# Side-chain substitutions in a nanobody modelled against a RelE/ParE family toxin

The target was a bacterial RelE/ParE family toxin of a type II toxin-antitoxin system.

Target sequence: MTAKPYRIEWRPMAREDLRAILRYIGKDNPAGAKSFGKELREKTKTLARHPELGRHGRPGLPEWLRELIVHPNYIVFYRVLAQARTVEILRVKHAAQKTP

Starting nanobody, numbered sequentially along the chain: EVQLLESGGGEVQPGGSLRLSCAASGFTISDYNVSWYRQAPGKQREWVSVILSIGVTFYAESVKGRFTISRDNAKNTLYLQMSSLRAEDTAVYYCAKPKGKNVDSKPLYWGQGTLVTVKP

All structures were computed, and every effect on binding is a prediction drawn from them rather than a measurement.

## 1. Ser35Thr

When Ser35Thr was made in CDR1, predicted binding improved. Serine had only grazed target Gly60, whereas threonine packed against it and hydrogen-bonded to its backbone. Glycine leaves its main chain accessible, and threonine's extra methyl group probably helped both to fill the space and to orient the hydroxyl. This variant became the reference, the design on which further substitutions were made and judged.

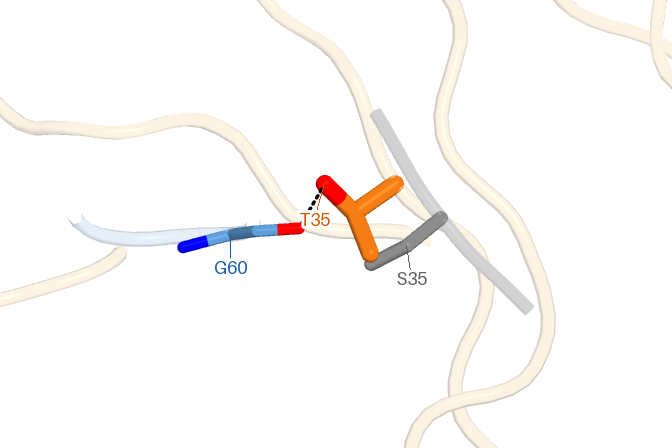
Ser35Thr beside target Gly60, with the old side chain in gray, the new one in orange and the target in blue. Dashes in these pictures mark polar contacts in a single prediction; some don't hold up in repeat predictions, and the text doesn't count them.

## 2. Gly55Ser and Ser105Leu

As a result of Gly55Ser in CDR2 and Ser105Leu in CDR3, predicted affinity fell sharply. The original residues had lightly touched target Thr99 and Pro59, respectively. The variant could not be placed reliably on the target, so neither substitution could be singled out, and both were discarded.

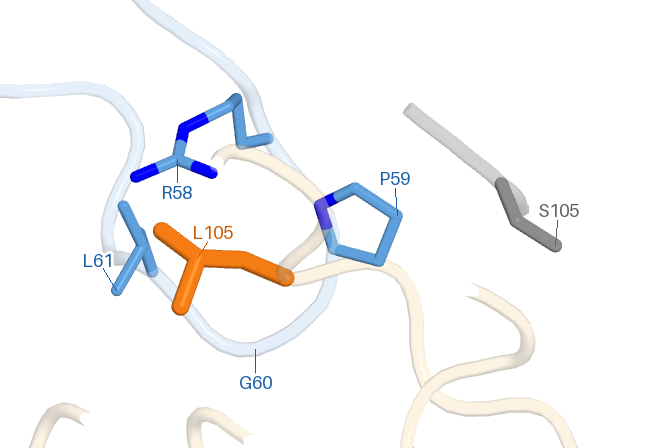
Ser105Leu, overlaid on the reference pose, near target Arg58, Pro59, Gly60 and Leu61.

## 3. Ser30Arg and Val103Trp

Under Ser30Arg in CDR1 and Val103Trp in CDR3, modelled binding was better. Neither original residue had held a steady contact in the reference. Arg30 now lay against target Lys98, while Trp103 covered the target loop from Arg55 to Arg58 and the strand residue Glu67, a surface plausibly suited to a broad indole ring.

Framework Arg71 also engaged target Thr99 and Pro100, although binder Phe58 lost contact with target Trp64. The gain could not be divided between the substitutions, and both entered the reference.

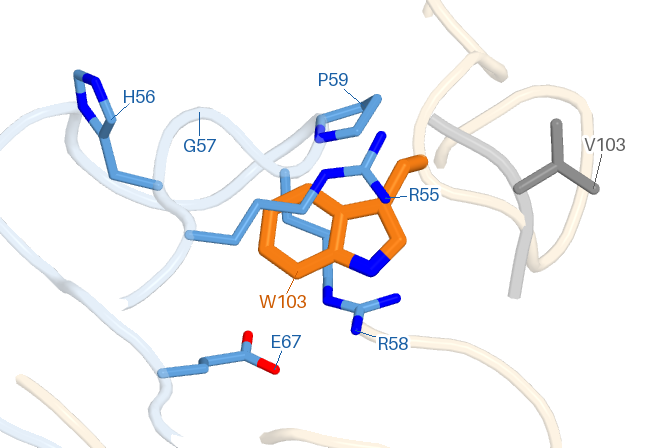
Val103Trp, with the old binder overlaid on the new pose, beside target Arg55 to Pro59 and Glu67.

## 4. Trp103Tyr

The binder was changed by Trp103Tyr, and predicted binding was impaired. Tyrosine still met target Arg55, His56 and Arg58, but lost Gly57 and exchanged packing against Glu67 for a hydrogen bond. That bond apparently could not compensate for the smaller ring, and Trp103 was retained.

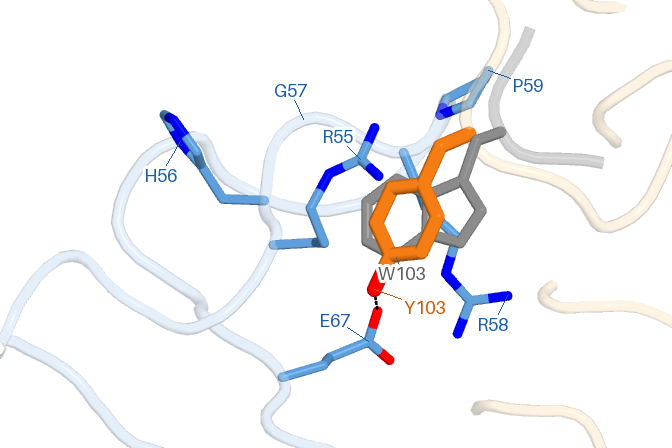
Trp103Tyr with target Arg55 to Pro59 and Glu67.

## 5. Val50Phe and Pro98Tyr

When Val50Phe in CDR2 was combined with Pro98Tyr in CDR3, expected binding was far poorer. Val50 had rested against target Leu61, and Pro98 had brushed target Pro59. No dependable pose emerged for the variant. Crowding by either new ring was possible but unproven, and the reference stood.

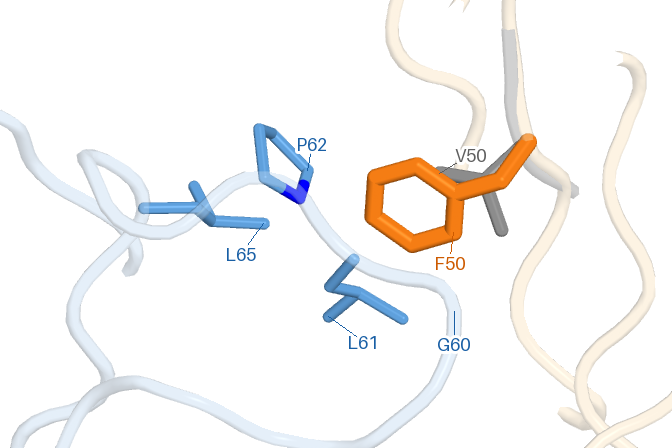
Val50Phe, overlaid on the reference pose, near target Gly60, Leu61, Pro62 and Leu65.

## 6. Ile51Trp

As a result of Ile51Trp in CDR2, computed affinity decreased greatly. Neither side chain made a steady target contact, and the only contact lost was the packing of binder Arg71 against target Pro100. This hardly explained so large an effect, although the bulky indole may have disturbed the nanobody's own packing. Ile51 was kept.

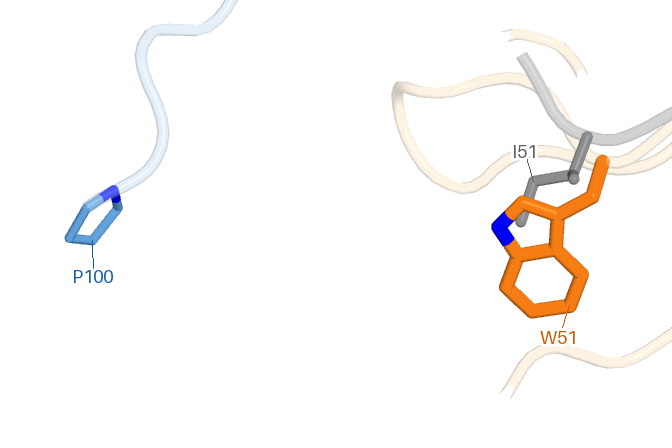
Ile51Trp with target Pro100.

## 7. Phe58Trp and Asn102Ser

Under Phe58Trp in CDR2 and Asn102Ser in CDR3, predicted binding was far worse. Tryptophan met the same target residues as phenylalanine (Leu65, Phe77, Leu90 and Arg91), while position 102 shifted its faint contact from target Pro59 to Arg58. Binder Trp47 and Arg71 lost their packing against target Trp64 and Pro100, respectively. The larger ring may have displaced its neighbours, but its effect was not isolated. The pair was rejected.

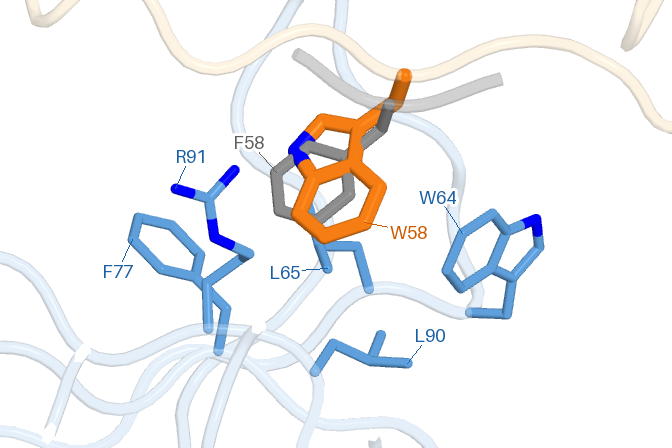
Phe58Trp among target Trp64, Leu65, Phe77, Leu90 and Arg91.

## 8. Ser105Asp and Pro107Gly

CDR3 was changed by Ser105Asp and Pro107Gly, and an enhancement of predicted binding followed. Asp105, like serine, only skimmed target Pro59, and Gly107 acquired a similarly faint contact where proline had held no steady one. These contacts did not explain the gain. Glycine may have let the loop settle differently, or aspartate may have complemented the arginine-bearing target loop. Both were carried into the reference.

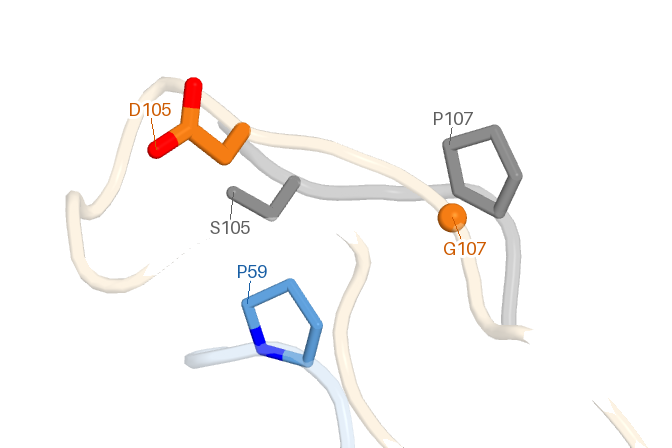
Ser105Asp and Pro107Gly near target Pro59.

## 9. Ile54Gln and Leu108Met

When Ile54Gln in CDR2 and Leu108Met in CDR3 were made, binding was expected to be poorer. Gln54 kept the main-chain hydrogen bond to target Thr99 and bonded to the backbone of target Ala95, but gave up isoleucine's packing against target Phe77 and Lys93. Met108 extended leucine's contact with target Pro59 to Gly60.

Binder Arg30 and Asn73 gained contacts with target Lys98 and Thr99, respectively, while binder Arg71 released target Pro100. The lost nonpolar packing may have outweighed the additions, and neither substitution was kept.

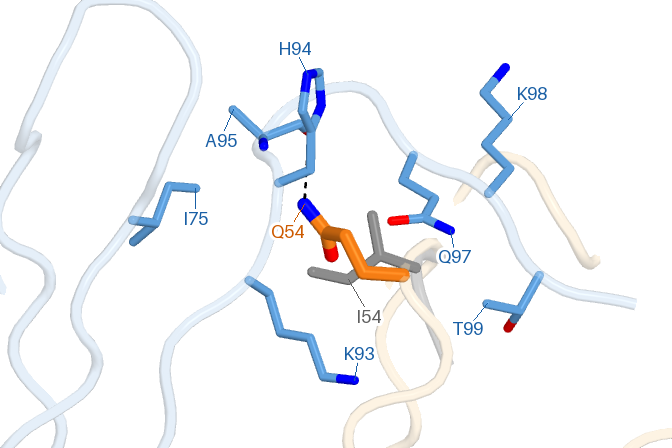
Ile54Gln with target Ile75, Lys93 to Ala95 and Gln97 to Thr99.

## 10. Thr35Asp and Trp103Tyr

As a result of Thr35Asp and Trp103Tyr, predicted affinity dropped steeply, and no reliable complex was obtained. Tyr103 alone had been unfavourable but had still yielded a pose, albeit in an earlier reference. This suggested an added penalty from aspartate, whose charge would be poorly accommodated where threonine had met the backbone of target Gly60. The reference was unchanged.

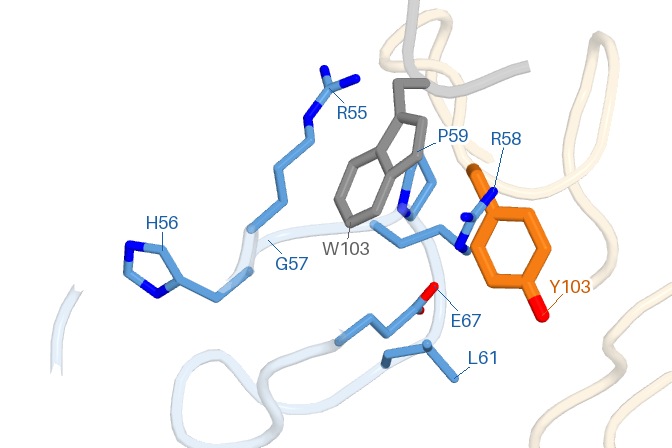
Trp103Tyr, overlaid on the reference pose, beside target Arg55 to Pro59, Leu61 and Glu67.

## 11. Thr35Arg and Gly107Asp

Under Thr35Arg and Gly107Asp, modelled binding was much worse, and the binder's placement was uncertain. Both substitutions put larger, charged side chains where compact ones had adjoined target Gly60 and Pro59. Together with variant 10, this suggested that position 35 tolerated neither charge, although neither was tested alone. Thr35 and Gly107 remained.

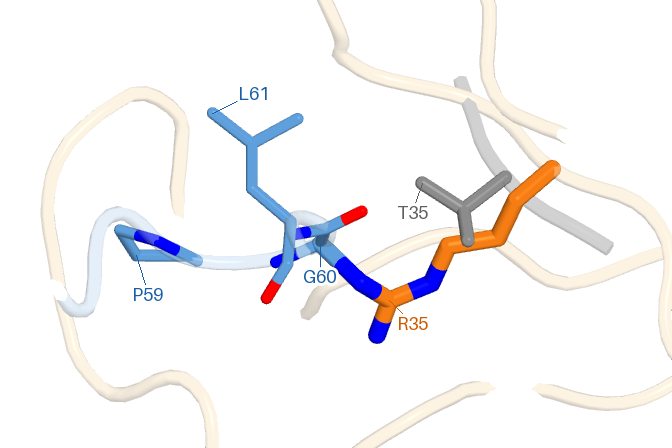
Thr35Arg near target Pro59, Gly60 and Leu61.

## 12. Pro98Leu and Trp103Thr

The binder was altered by Pro98Leu and Trp103Thr in CDR3, and predicted binding weakened. Leu98 packed against target Pro59 more fully than proline had, but Thr103 replaced the indole's broad coverage with a main-chain hydrogen bond to target Arg55.

Binder Tyr37 and Trp47 gained contacts with target Gly60 and Leu61, whereas binder Leu52, Phe58 and Arg71 each lost some packing. The result was consistent with a need for a large ring at position 103, and the variant was set aside.

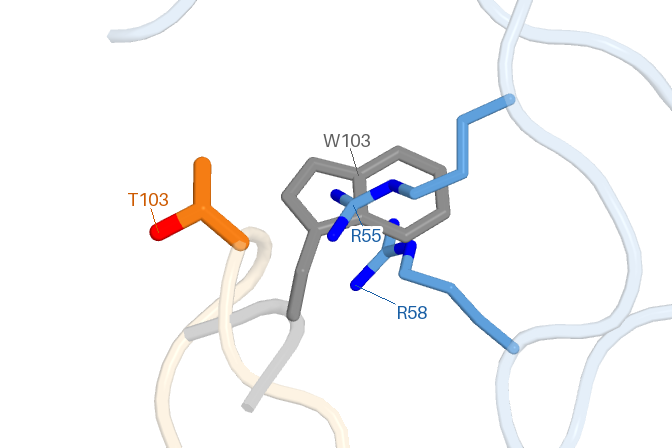
Trp103Thr, with the old binder overlaid on the new pose, beside target Arg55 and Arg58.

## 13. Tyr59Glu

When Tyr59Glu was made in CDR2, expected binding was comparable to that of the reference. Both residues made only glancing contact with target Trp64, which probably explained why exchanging a ring for a carboxylate mattered so little. Tyr59 was left in place.

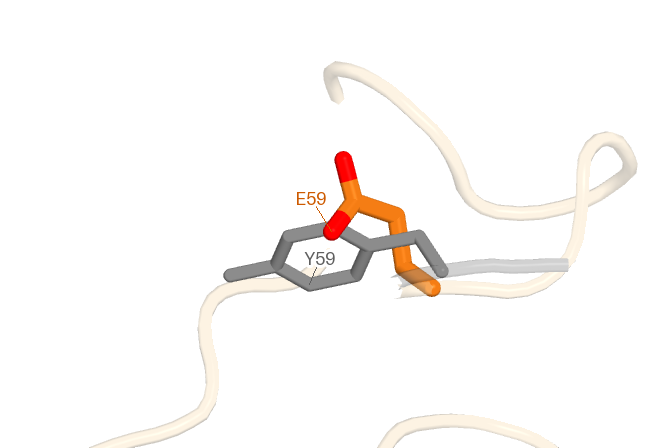
Tyr59Glu, with no target residue close enough to be drawn.

## 14. Arg30Leu and Asn33Arg

As a result of Arg30Leu and Asn33Arg in CDR1, computed affinity decreased. Leu30 could not reproduce arginine's hydrogen bond to the backbone of target Thr99. Asn33 had scarcely reached target Arg58, whereas Arg33 packed against target Arg58 and Leu61 and bonded to the Pro59 backbone, at the cost of bringing two positive charges together.

Binder Leu52 and Arg71 also lost their hold on target Leu61 and Pro100, respectively. Repulsion and lost contacts could each have contributed, and the pair was dropped.

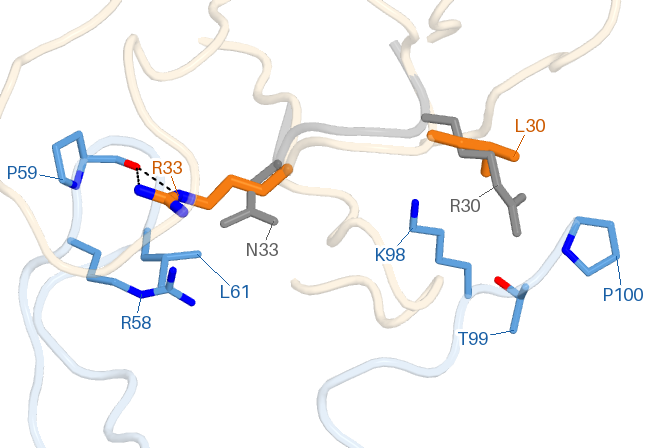
Asn33Arg and Arg30Leu with target Arg58, Pro59, Leu61 and Lys98 to Pro100.

## 15. Val56Trp

Under Val56Trp in CDR2, predicted binding was far worse. Valine had contacted only target Lys93, while tryptophan also reached target Phe77, Arg91 and Val92. However, binder Ile54 lost both its packing against target Phe77 and its main-chain bond to target Thr99. Binder Leu52 also left target Leu61, and binder Lys64 approached the like-charged target Arg79. The indole seemed to win contacts at its neighbours' expense, and Val56 was retained.

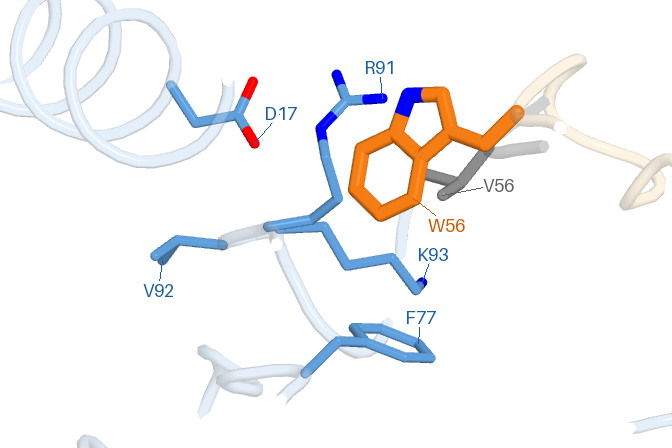
Val56Trp with target Asp17, Phe77, Arg91, Val92 and Lys93.

## 16. Gly55Glu and Phe58Leu

CDR2 was changed by Gly55Glu and Phe58Leu, and a severe impairment of modelled binding followed. Glu55 lost glycine's main-chain hydrogen bond to target Thr99, and the bonds from binder Ile54 and Arg71 to the target's C-terminal residues also disappeared. Leu58 kept contact with target Leu65 but no longer reached Phe77, Leu90 or Arg91. Either a distorted turn or an underfilled hydrophobic patch could have been responsible. Neither substitution was adopted.

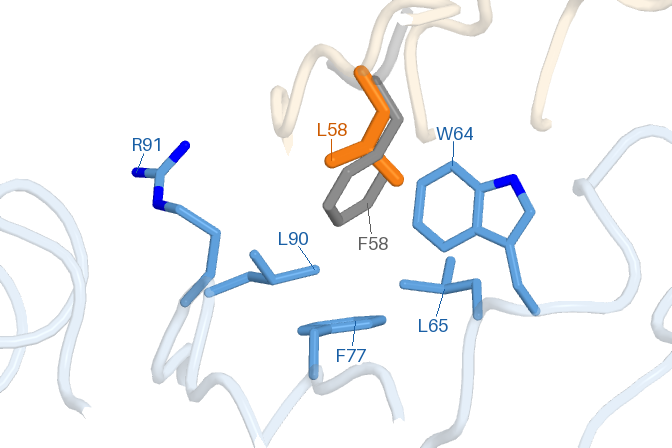
Phe58Leu among target Trp64, Leu65, Phe77, Leu90 and Arg91.

## 17. Ile54Gln and Lys106Met

When Ile54Gln was paired with Lys106Met in CDR3, predicted binding was poorer. Gln54 stayed against target Lys93 and bonded to the Ala95 backbone, but lost target Phe77 and Thr99. Met106 gave up lysine's marginal contact with target Pro59. Binder Phe58 traded target Phe77 and Arg91 for Trp64, and binder Leu52 lost target Leu61.

In both Gln54 variants this position had parted from target Phe77, suggesting a preference for a hydrophobic side chain, although glutamine was never tested alone. The reference stood.

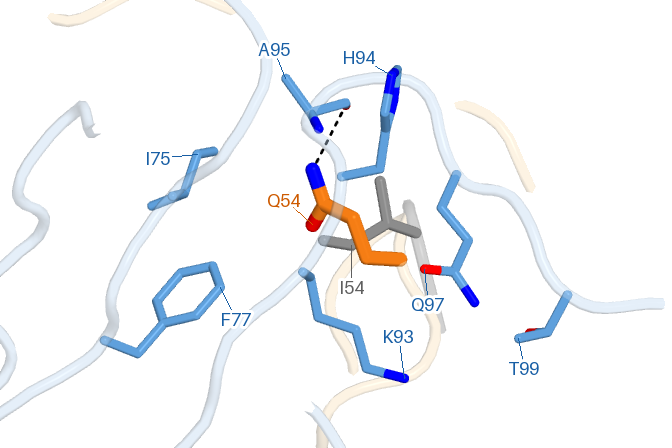
Ile54Gln with target residues including Phe77, Lys93, Ala95 and Thr99.

## 18. Val56Ile

Following Val56Ile, predicted affinity held about level. Isoleucine added target Phe77 and Arg91 to valine's contact with Lys93, while binder Trp103 lost target Gly57. Binder Leu52 and Lys64 changed contacts as they had with Trp56, but Ile54 kept its own. The disruption of Ile54 was therefore a likelier source of the tryptophan penalty. With no net gain, Val56 was kept.

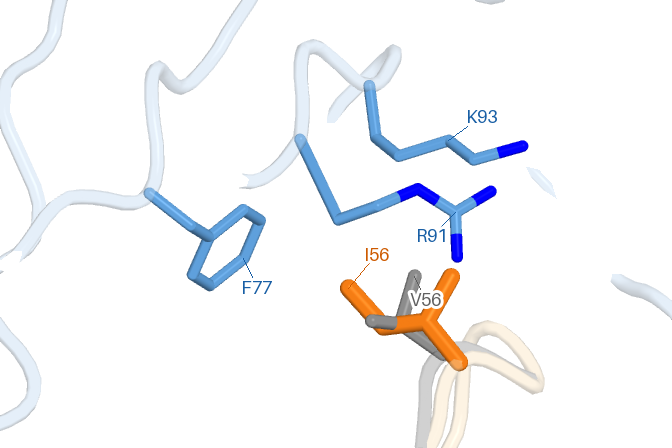
Val56Ile with target Phe77, Arg91 and Lys93.

## The best design and the preferences of the target

Variant 8 ranked best overall, with predicted binding far better than that of the starting nanobody. It carried Ser30Arg, Ser35Thr, Val103Trp, Ser105Asp and Pro107Gly.

Final sequence: EVQLLESGGGEVQPGGSLRLSCAASGFTIRDYNVTWYRQAPGKQREWVSVILSIGVTFYAESVKGRFTISRDNAKNTLYLQMSSLRAEDTAVYYCAKPKGKNWDDKGLYWGQGTLVTVKP

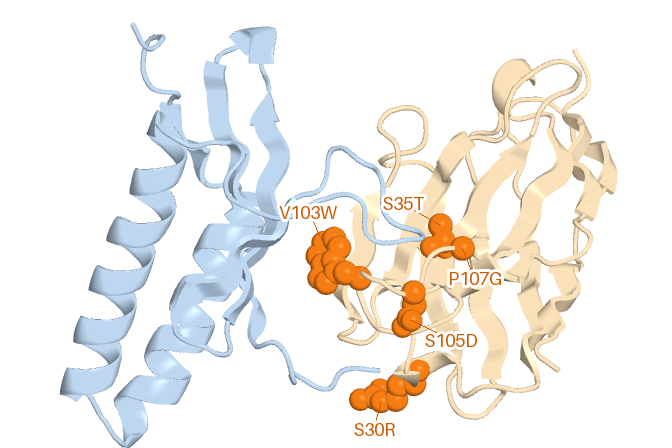
The final complex, with the target in pale blue, the binder in pale orange and the side chains that differ from the start as orange spheres.

Along the target loop from Arg55 to Trp64, the predictions favoured a broad aromatic residue at binder position 103, with tryptophan preferred to tyrosine, and a compact, neutral threonine at 35 to bond with target Gly60. Binder Trp47, Lys101 and Leu108 also held this loop. Asp105 and Gly107 were favoured as a pair, despite making little contact.

Around target Phe77, the models favoured closely fitting hydrophobic residues in CDR2: Leu52, Ile54, Phe58 and either valine or isoleucine at 56. Target Thr99 and Pro100 were secured by hydrogen bonds from binder Arg30, Arg71 and the main chain of Ile54 and Gly55.

The predictions argued directly against tryptophan at binder positions 51 and 56. Less certainly, because the evidence came from paired substitutions, they disfavoured a charge at 35, arginine at 33, glutamine at 54, aromatic bulk at 50 or 98, and replacement of Gly55 or Phe58. Overall, they favoured new contacts that left the existing CDR2 packing and backbone hydrogen bonds largely intact.